# A nanobody against Ekhidna acyl-CoA thioester hydrolase

The starting design is a 126-residue nanobody that rests all three binding loops on a patch of strands and loops in an acyl-CoA thioester hydrolase from Ekhidna.

Starting nanobody: QVQLQESGGGLVQAGGSLTLSCAVSGLNLSNYAMGWFRQAPGKEREFVAAIDWSIGITYYTDSVKGRFTISRDNAKNTVFLQMNSLKPEDTAVYYCAALDLFLSLDIDSAEAYDYWGQGTQVTVSS

Target: MKIFENKITVTKDHLDFNDHVNNLVYMQWALDISREHWLSEINEEINEDYFWMVRSHHVEYEKQAFLGDEIIVKTYVEGYRGPFSNRIVKIFKGEELLVQVKTNWCLIDRETQKLKRVPEEIQILFK

Computed backbone of the complex, before any changes:
């Protein structure tokens, strides 16, 4: 299981009127790291052949974050089934879990615009 | 118990329109595609259209493209086939069917579909 991570410093642009990180910002961070992880492992041919669409999100907000907090976002692929993939994103401050996102993705062939069974060559890249 | 119940068939004049419905009970459709197949007398069952339930990607056989539209209503667990510009060649028994996307993406193959309705007759007069 390959774990991919990045770091974010909370700025004013991330905050809502109550001076904590806006819940939509956590989702943006989850989508951003998912894209970064995908792009970090694939080649140009895979990128030209396929893209992912979100089927569903499940989000649990455990704790809040504030201006100046140092955030670690971690992600990995939990598994594949047919054209579908389950991705986990966990958002931390230190060792403290703030938010967990589970996203189910489906693979789309760019040329046909139809569902595509996740090829084994892709699955190996994220295991 | 899984049930697929078609309705909306009937007699219609060439150039007319008809909407078929298929209500699904006993099955969580989130990982399924729903398809329509048809069978004319003396012929094999053929693929007409399909829709994957969660994303809504649609599939059509060439002879119905531009005339037929498949759609679904998530709240009612129902798939629809809007049939416009009907031709006598569209006369058939129309079957609703469900395909498990975990098992197969052979959307146009009847053999890949696990659950079937009893069918509804569509007759297009000239």
């Amino acid at each position: 299981m390959k774990i991919f991570e990045n770091k974010i410093t909370v700025t004013k642009d991330h905050l809502d009127f109550n001076d904590h990180v806006n819940n939509l910002v956590y989702m943006q961070w989850a989508l951003d790291i998912s894209r970064e992880h995908w792009l970090s492992e694939i080649n140009e041919e895979i990128n030209e052949d396929y893209f992912w669409m979100v089927r569903s999100h499940h989000v649990e907000y455990e704790k809040q974050a504030f201006l100046g907090d140092e955030i670690i976002v971690k992600t990995y692929v939990e598994g594949y089934r047919g054209p579908f993939s389950n991705r986990i994103v966990k958002i931390f401050k230190g060792e403290e879990l703030l938010v967990q996102v589970k996203t189910n993705w489906c693979l789309i062939d760019r040329e046909t615009q139809k569902l595509k069974r996740v090829p084994e060559e892709i699955q190996i890249l994220f295991k | 118990q899984v049930q697929l119940q078609e309705s909306g068939g009937g007699l219609v004049q060439a150039g007319g329109s008809l909407t078929l419905s298929c209500a699904v009970s006993g099955l969580n459709l989130s990982n399924y595609a729903m398809g329509w197949f048809r069978q004319a007398p003396g012929k094999e069952r053929e693929f007409v259209a399909a829709i994957d339930w969660s994303i809504g990607i649609t599939y059509y056989t060439d002879s119905v493209k531009g005339r037929f539209t498949i759609s679904r209503d998530n709240a009612k667990n129902t798939v629809f086939l809007q049939m416009n510009s009907l031709k006598p060649e569209d006369t058939a028994v129309y079957y609703c069917a469900a395909l498990d996307l975990f098992l197969s993406l052979d959307i146009d193959s009847a053999e890949a579909y696990d659950y079937w309705g009893q069918g509804t007759q569509v007759t297009v007069s000239s």

In CDR1, S30 and N31 hydrogen-bond to target R55. CDR2 lies against target R55, C106, K114 and L115, while CDR3 covers target R81, P83, F84 and L115 through R117.

All structures and outcomes here are computed, and none has been checked by experiment. Numbering runs sequentially along each chain, without an antibody scheme. Each variant is compared with its parent, the best design so far.

## CDR2 and CDR3 across the patch

Does S54->I/I57->M in the nanobody help or hurt?

Result: It hurts predicted binding. In the parent, S54 rests against target R55, and I57 against target K114 and L115. The variant has no reliable pose, and the two replacements' effects cannot be separated.

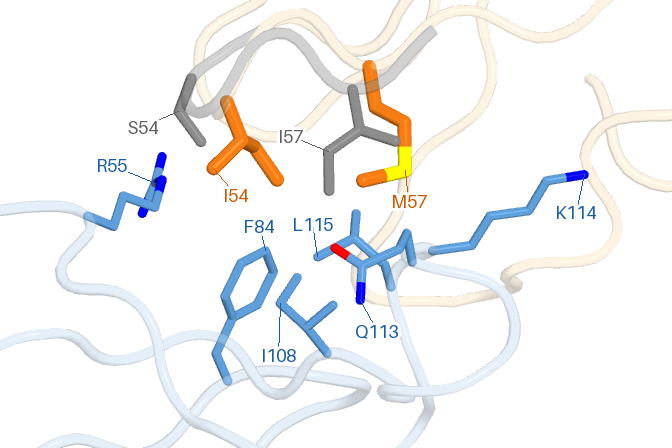
S54->I/I57->M near target R55, K114 and L115, with old side chains gray, new ones orange and target residues blue. Only one of the repeated predictions is pictured each time, with dashes for its possible hydrogen bonds; the description keeps to bonds found in a majority of the models.

Is F102->L/L103->K a downgrade from the parent?

Result: No, a predicted upgrade, and both replacements carry forward. L102 keeps the phenylalanine's contacts with target R81 and F84 and takes over the backbone hydrogen bond to target R117, which K103 only grazes. A smaller side chain at 102 may let the loop settle better, though the lysine could also contribute.

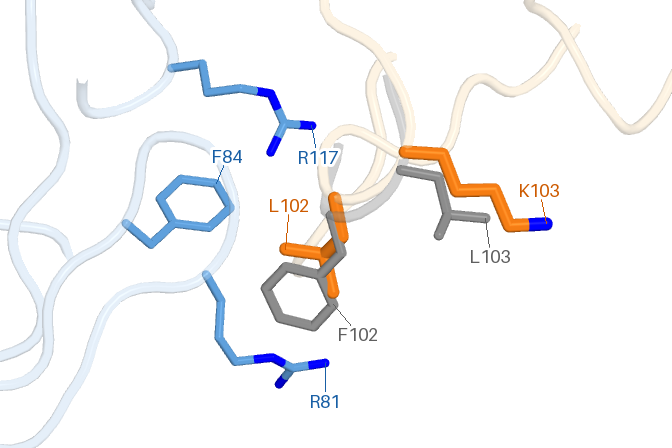
F102->L/L103->K beside target R81, F84 and R117.

How does S54->F/L105->V affect recognition of the target?

Result: Predicted recognition suffers. The parent's S54 now hydrogen-bonds to target R55, and L105 lies against target P83, L115, K116 and R117. Phenylalanine lacks serine's hydroxyl and valine has less reach than leucine, but no dependable pose shows which matters.

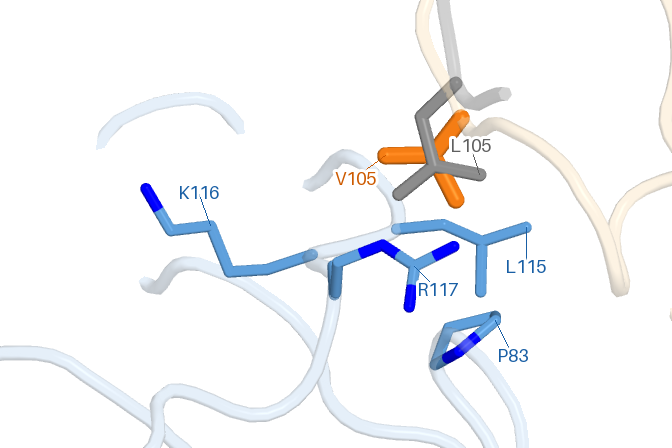
L105->V beside target P83, L115, K116 and R117.

Does S54->D/Y59->H/S104->L help or hurt?

Result: It hurts badly in the prediction. Besides S54's bond to target R55, the parent has Y59 against target K114 and S104 brushing target R117. An acid near arginine sounds attractive, yet this combination cannot be placed confidently, and the contacts do not say why.

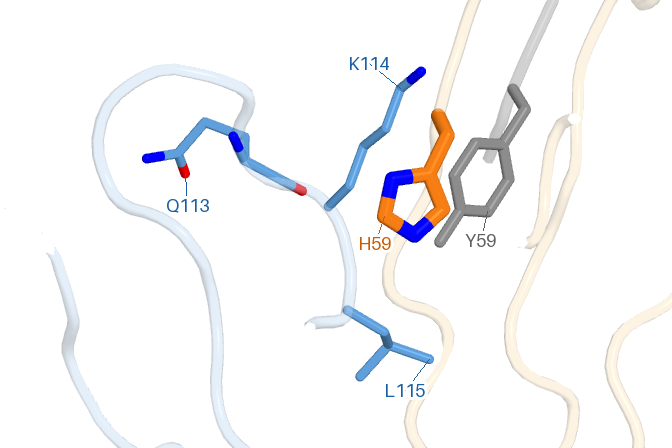
Y59->H beside target Q113, K114 and L115.

Should L102->H count as a downgrade?

Result: Yes, a large predicted downgrade, with no convincing pose. L102 sits against target R81 and F84. Both leucine and phenylalanine can make those contacts, so the more polar histidine probably suits this surface poorly.

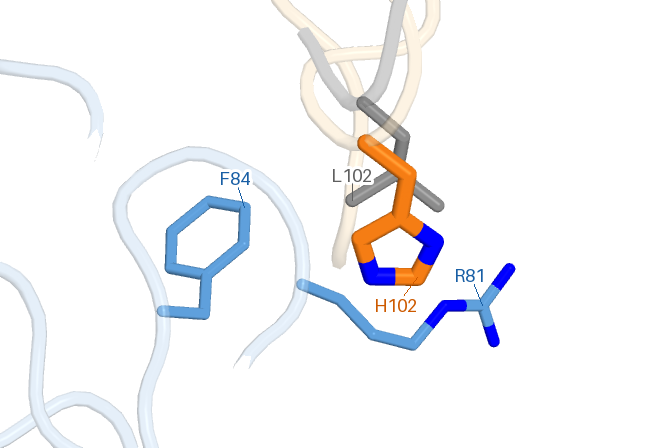
L102->H beside target R81 and F84.

What does S54->F alone do to recognition?

Result: Modelled recognition suffers, and the pose becomes uncertain. Serine's hydrogen bond to target R55 may be important, or the ring may be too bulky here. This replacement could account for the earlier S54->F/L105->V setback without any harm from valine.

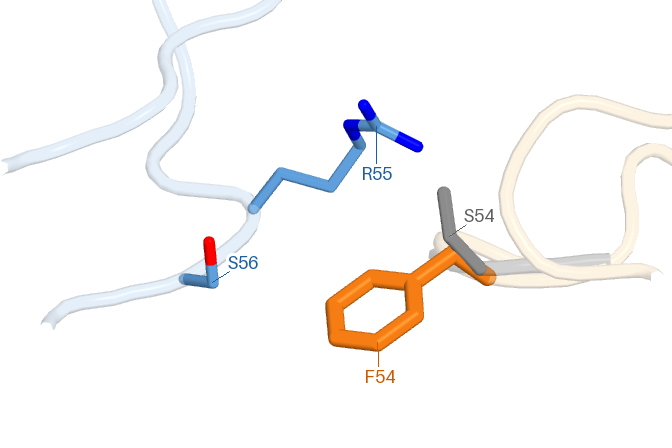
S54->F beside target R55 and S56.

Does S54->K/I57->E/L105->V help or hurt?

Result: It sharply hurts predicted binding, leaving no trustworthy pose. Lysine puts a positive charge where serine bonds to target R55, and glutamate puts a negative one where isoleucine touches hydrophobic target L115. Either could be costly, and the effect of shortening L105 beside target P83 is not isolated.

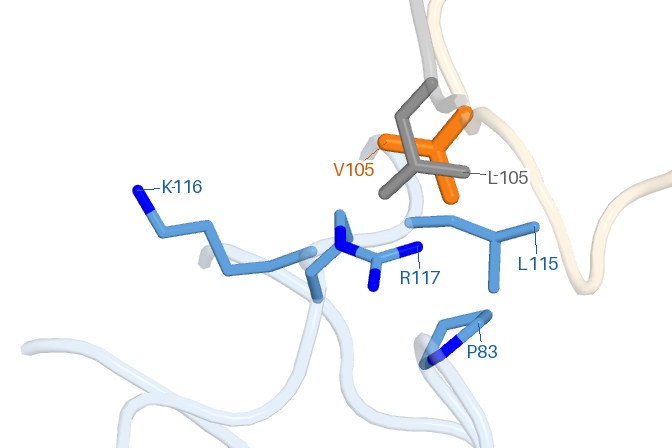
L105->V with target P83 and L115 through R117.

## Around target R55 and L115

Is D52->E a step down from the parent?

Result: No, a predicted step up, and E52 carries forward. Like aspartate, it touches target L115, but it also forms a salt bridge with target R55, plausibly because its extra methylene extends the charge's reach. The gain comes despite L102 losing its backbone hydrogen bond to target R117.

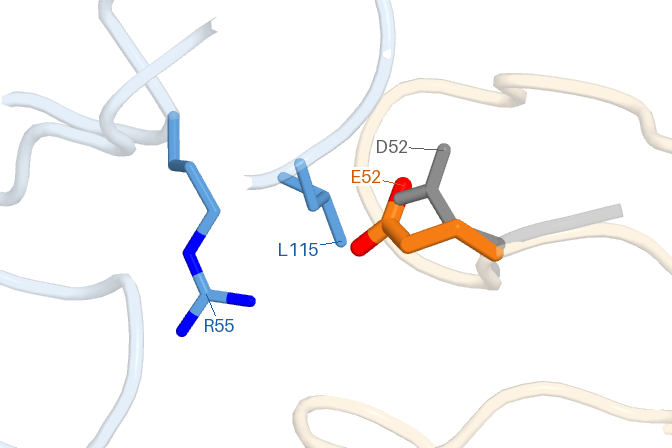
D52->E beside target R55 and L115.

How does recognition respond to I57->W/K103->D?

Result: It suffers greatly in the model. In this parent, I57 contacts target K114 and L115, and K103 makes a backbone hydrogen bond to target R117. Tryptophan may crowd its neighbours, or the charge reversal may disturb CDR3, but there is no reliable pose to check.

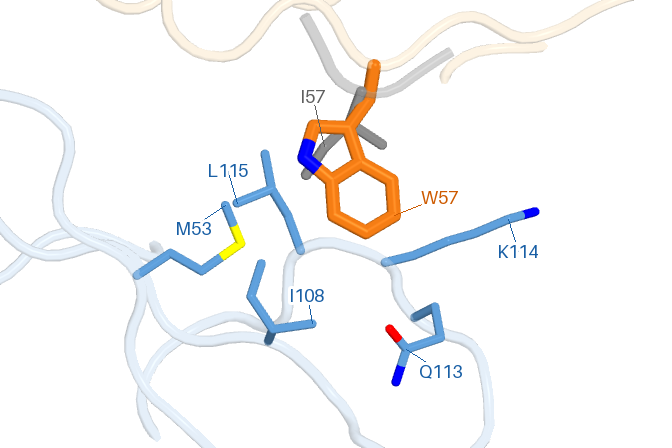
I57->W among target M53, I108, K114 and L115.

Does S30->D/N31->D/L105->V help or hurt?

Result: It helps predicted binding, and all three replacements stay. D30 keeps the backbone hydrogen bond to target R55. D31 still touches target F84 and trades a hydrogen bond to target R55 for salt bridges with target R55 and R81. V105 holds target P83, L115 and K116 but lets go of R117. Charge pairing at 31 is a likely contributor, though it is never tested alone.

The wider interface shifts too. Binder D108 gains a salt bridge with target K114, Y59 bonds to the backbone of target L115, and L102 regains its bond to target R117. Meanwhile, S54 and I57 lose their packing against target R55 and L115 respectively, and T58 loses its backbone bond to target K114.

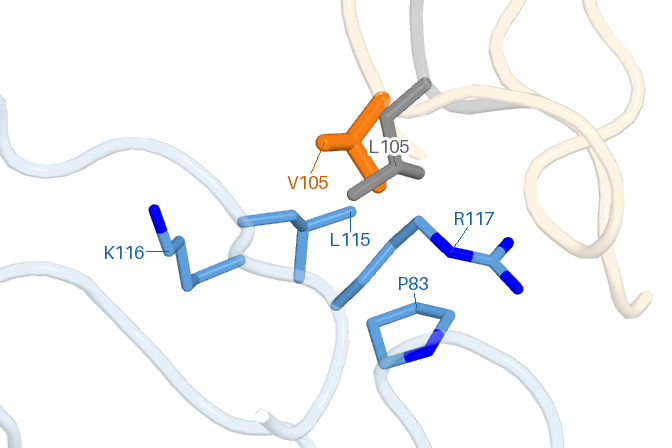
L105->V near target P83, L115, K116 and R117.

Should D31->R/S54->N be considered a downgrade?

Result: Yes, a steep one by prediction, with no credible pose. Arginine replaces the acid paired with target R55 and R81, so repulsion is a reasonable explanation. Asparagine may also disrupt the hydrogen bond that S54 makes to target R55.

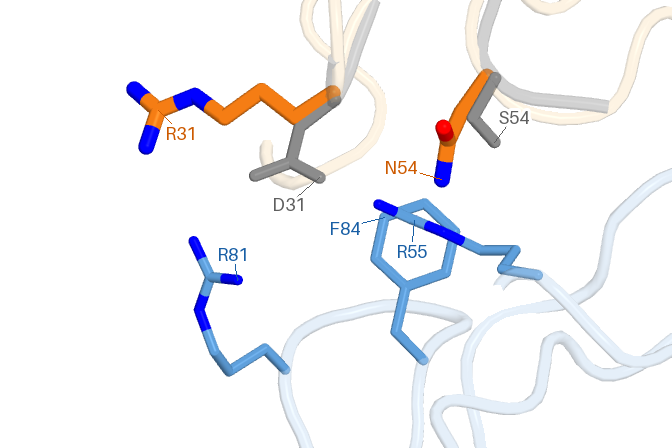
D31->R/S54->N laid onto the parent's pose, near target R55, R81 and F84.

## CDR2 beside target M53 and K114

What is the effect of D30->Q/I57->L on recognition?

Result: Predicted recognition improves, making this the new parent. Q30 retains the backbone hydrogen bond to target R55. Where I57 only skims target M53, I108, Q113 and L115, L57 settles against M53. Leucine's different branching may fit the methionine better, although a contribution from glutamine remains possible.

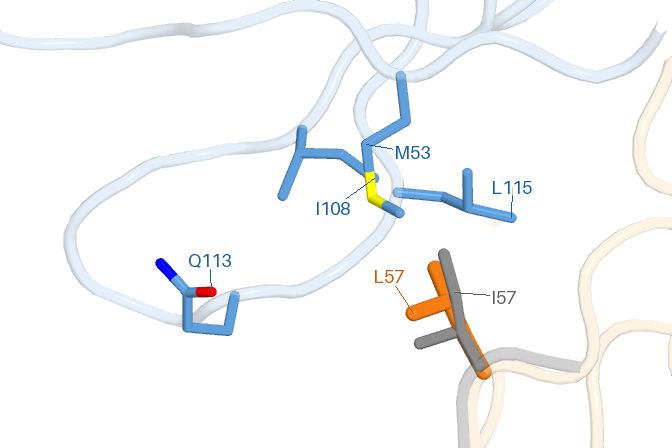
I57->L among target M53, I108, Q113 and L115.

Does L57->I/L102->F help or hurt?

Result: It hurts computed binding. I57 gives up target M53 and only brushes target I108. F102 keeps leucine's contacts with target R81, F84 and R117, but binder D31 loses its contact with target F84. The lost packing may explain the decline, with either replacement potentially responsible.

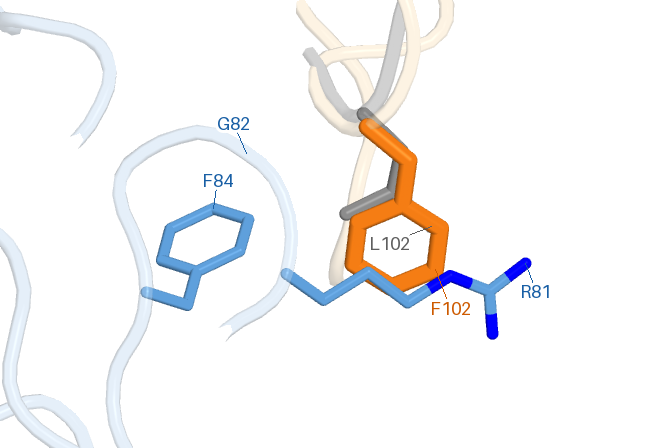
L102->F beside target R81, G82 and F84.

Is I55->Y/L57->S/Y59->N a downgrade?

Result: Yes, a severe predicted downgrade. In the parent, I55 and L57 both meet target M53, I55 also touches target R55, and Y59 leans on target K114. A bulky ring at 55 and a small polar group at 57 could spoil this packing, but the variant's pose is too uncertain to tell.

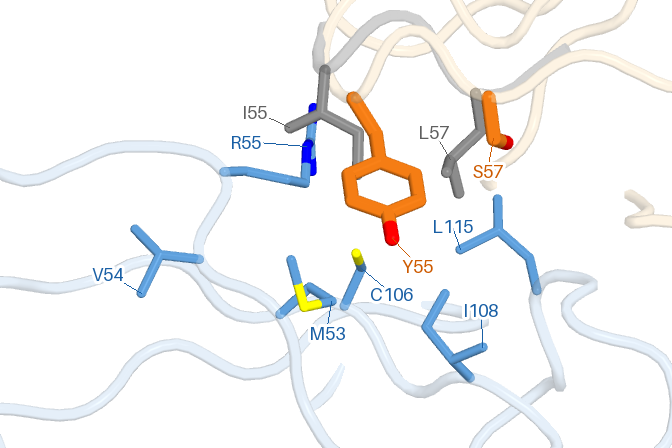
I55->Y/L57->S near target M53, R55, C106 and I108.

How does Y59->Q affect recognition?

Result: Predicted recognition looks essentially the same, so the parent keeps Y59. Glutamine also lies against target K114, suggesting that this contact does not need an aromatic ring.

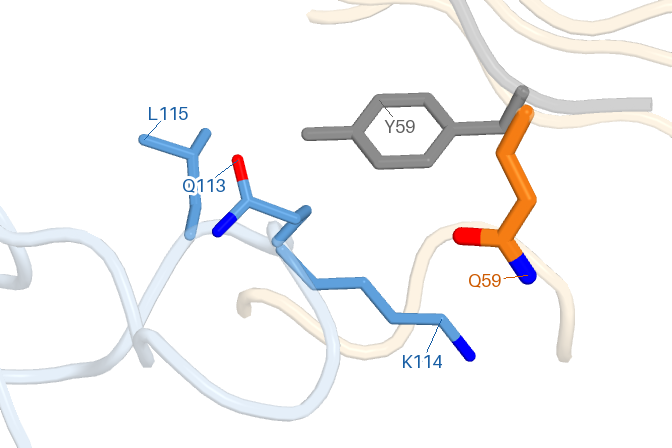
Y59->Q beside target Q113, K114 and L115.

## The whole interface

The best design comes from the D30->Q/I57->L variant. Relative to the start, it carries S30->Q/N31->D/D52->E/I57->L/F102->L/L103->K/L105->V. Its predicted binding is far better, and its interface is modelled with confidence.

Final nanobody: QVQLQESGGGLVQAGGSLTLSCAVSGLNLQDYAMGWFRQAPGKEREFVAAIEWSIGLTYYTDSVKGRFTISRDNAKNTVFLQMNSLKPEDTAVYYCAALDLLKSVDIDSAEAYDYWGQGTQVTVSS

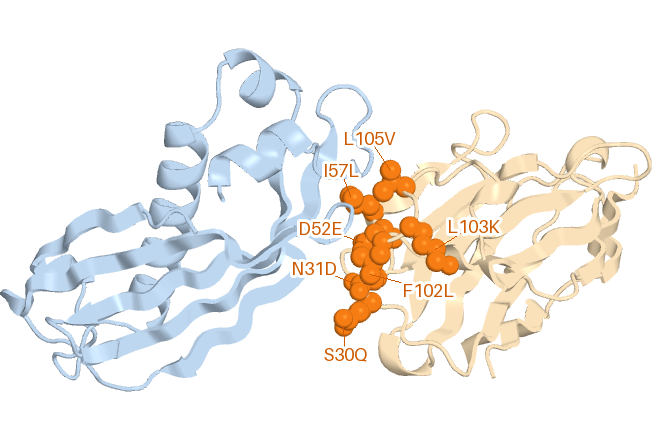
The final complex, with the target pale blue, the binder pale orange and side chains that differ from the start as orange spheres.

The predictions favor acids facing this target's basic residues: binder D31 pairs with target R55, and D108 with target K114. They also prefer glutamate to aspartate at binder position 52, although in the final model E52 retains only its contact with target L115. Small, polar S54 hydrogen-bonds to target R55, and every variant replacing it fares worse. Binder positions 30 and 103 bond through the backbone and accept more than one side chain.

For packing, the predictions favor medium-sized aliphatic residues: I55 and L57 on target M53, L101 and L102 on target F84, and V105 on target P83 and L115. Binder position 59 takes tyrosine or glutamine. The clearest things to avoid in the binder are phenylalanine at 54 and histidine at 102. Combined replacements also argue, less directly, against a positive charge at 31 or 54 and against a charged, very large or small polar side chain at 57.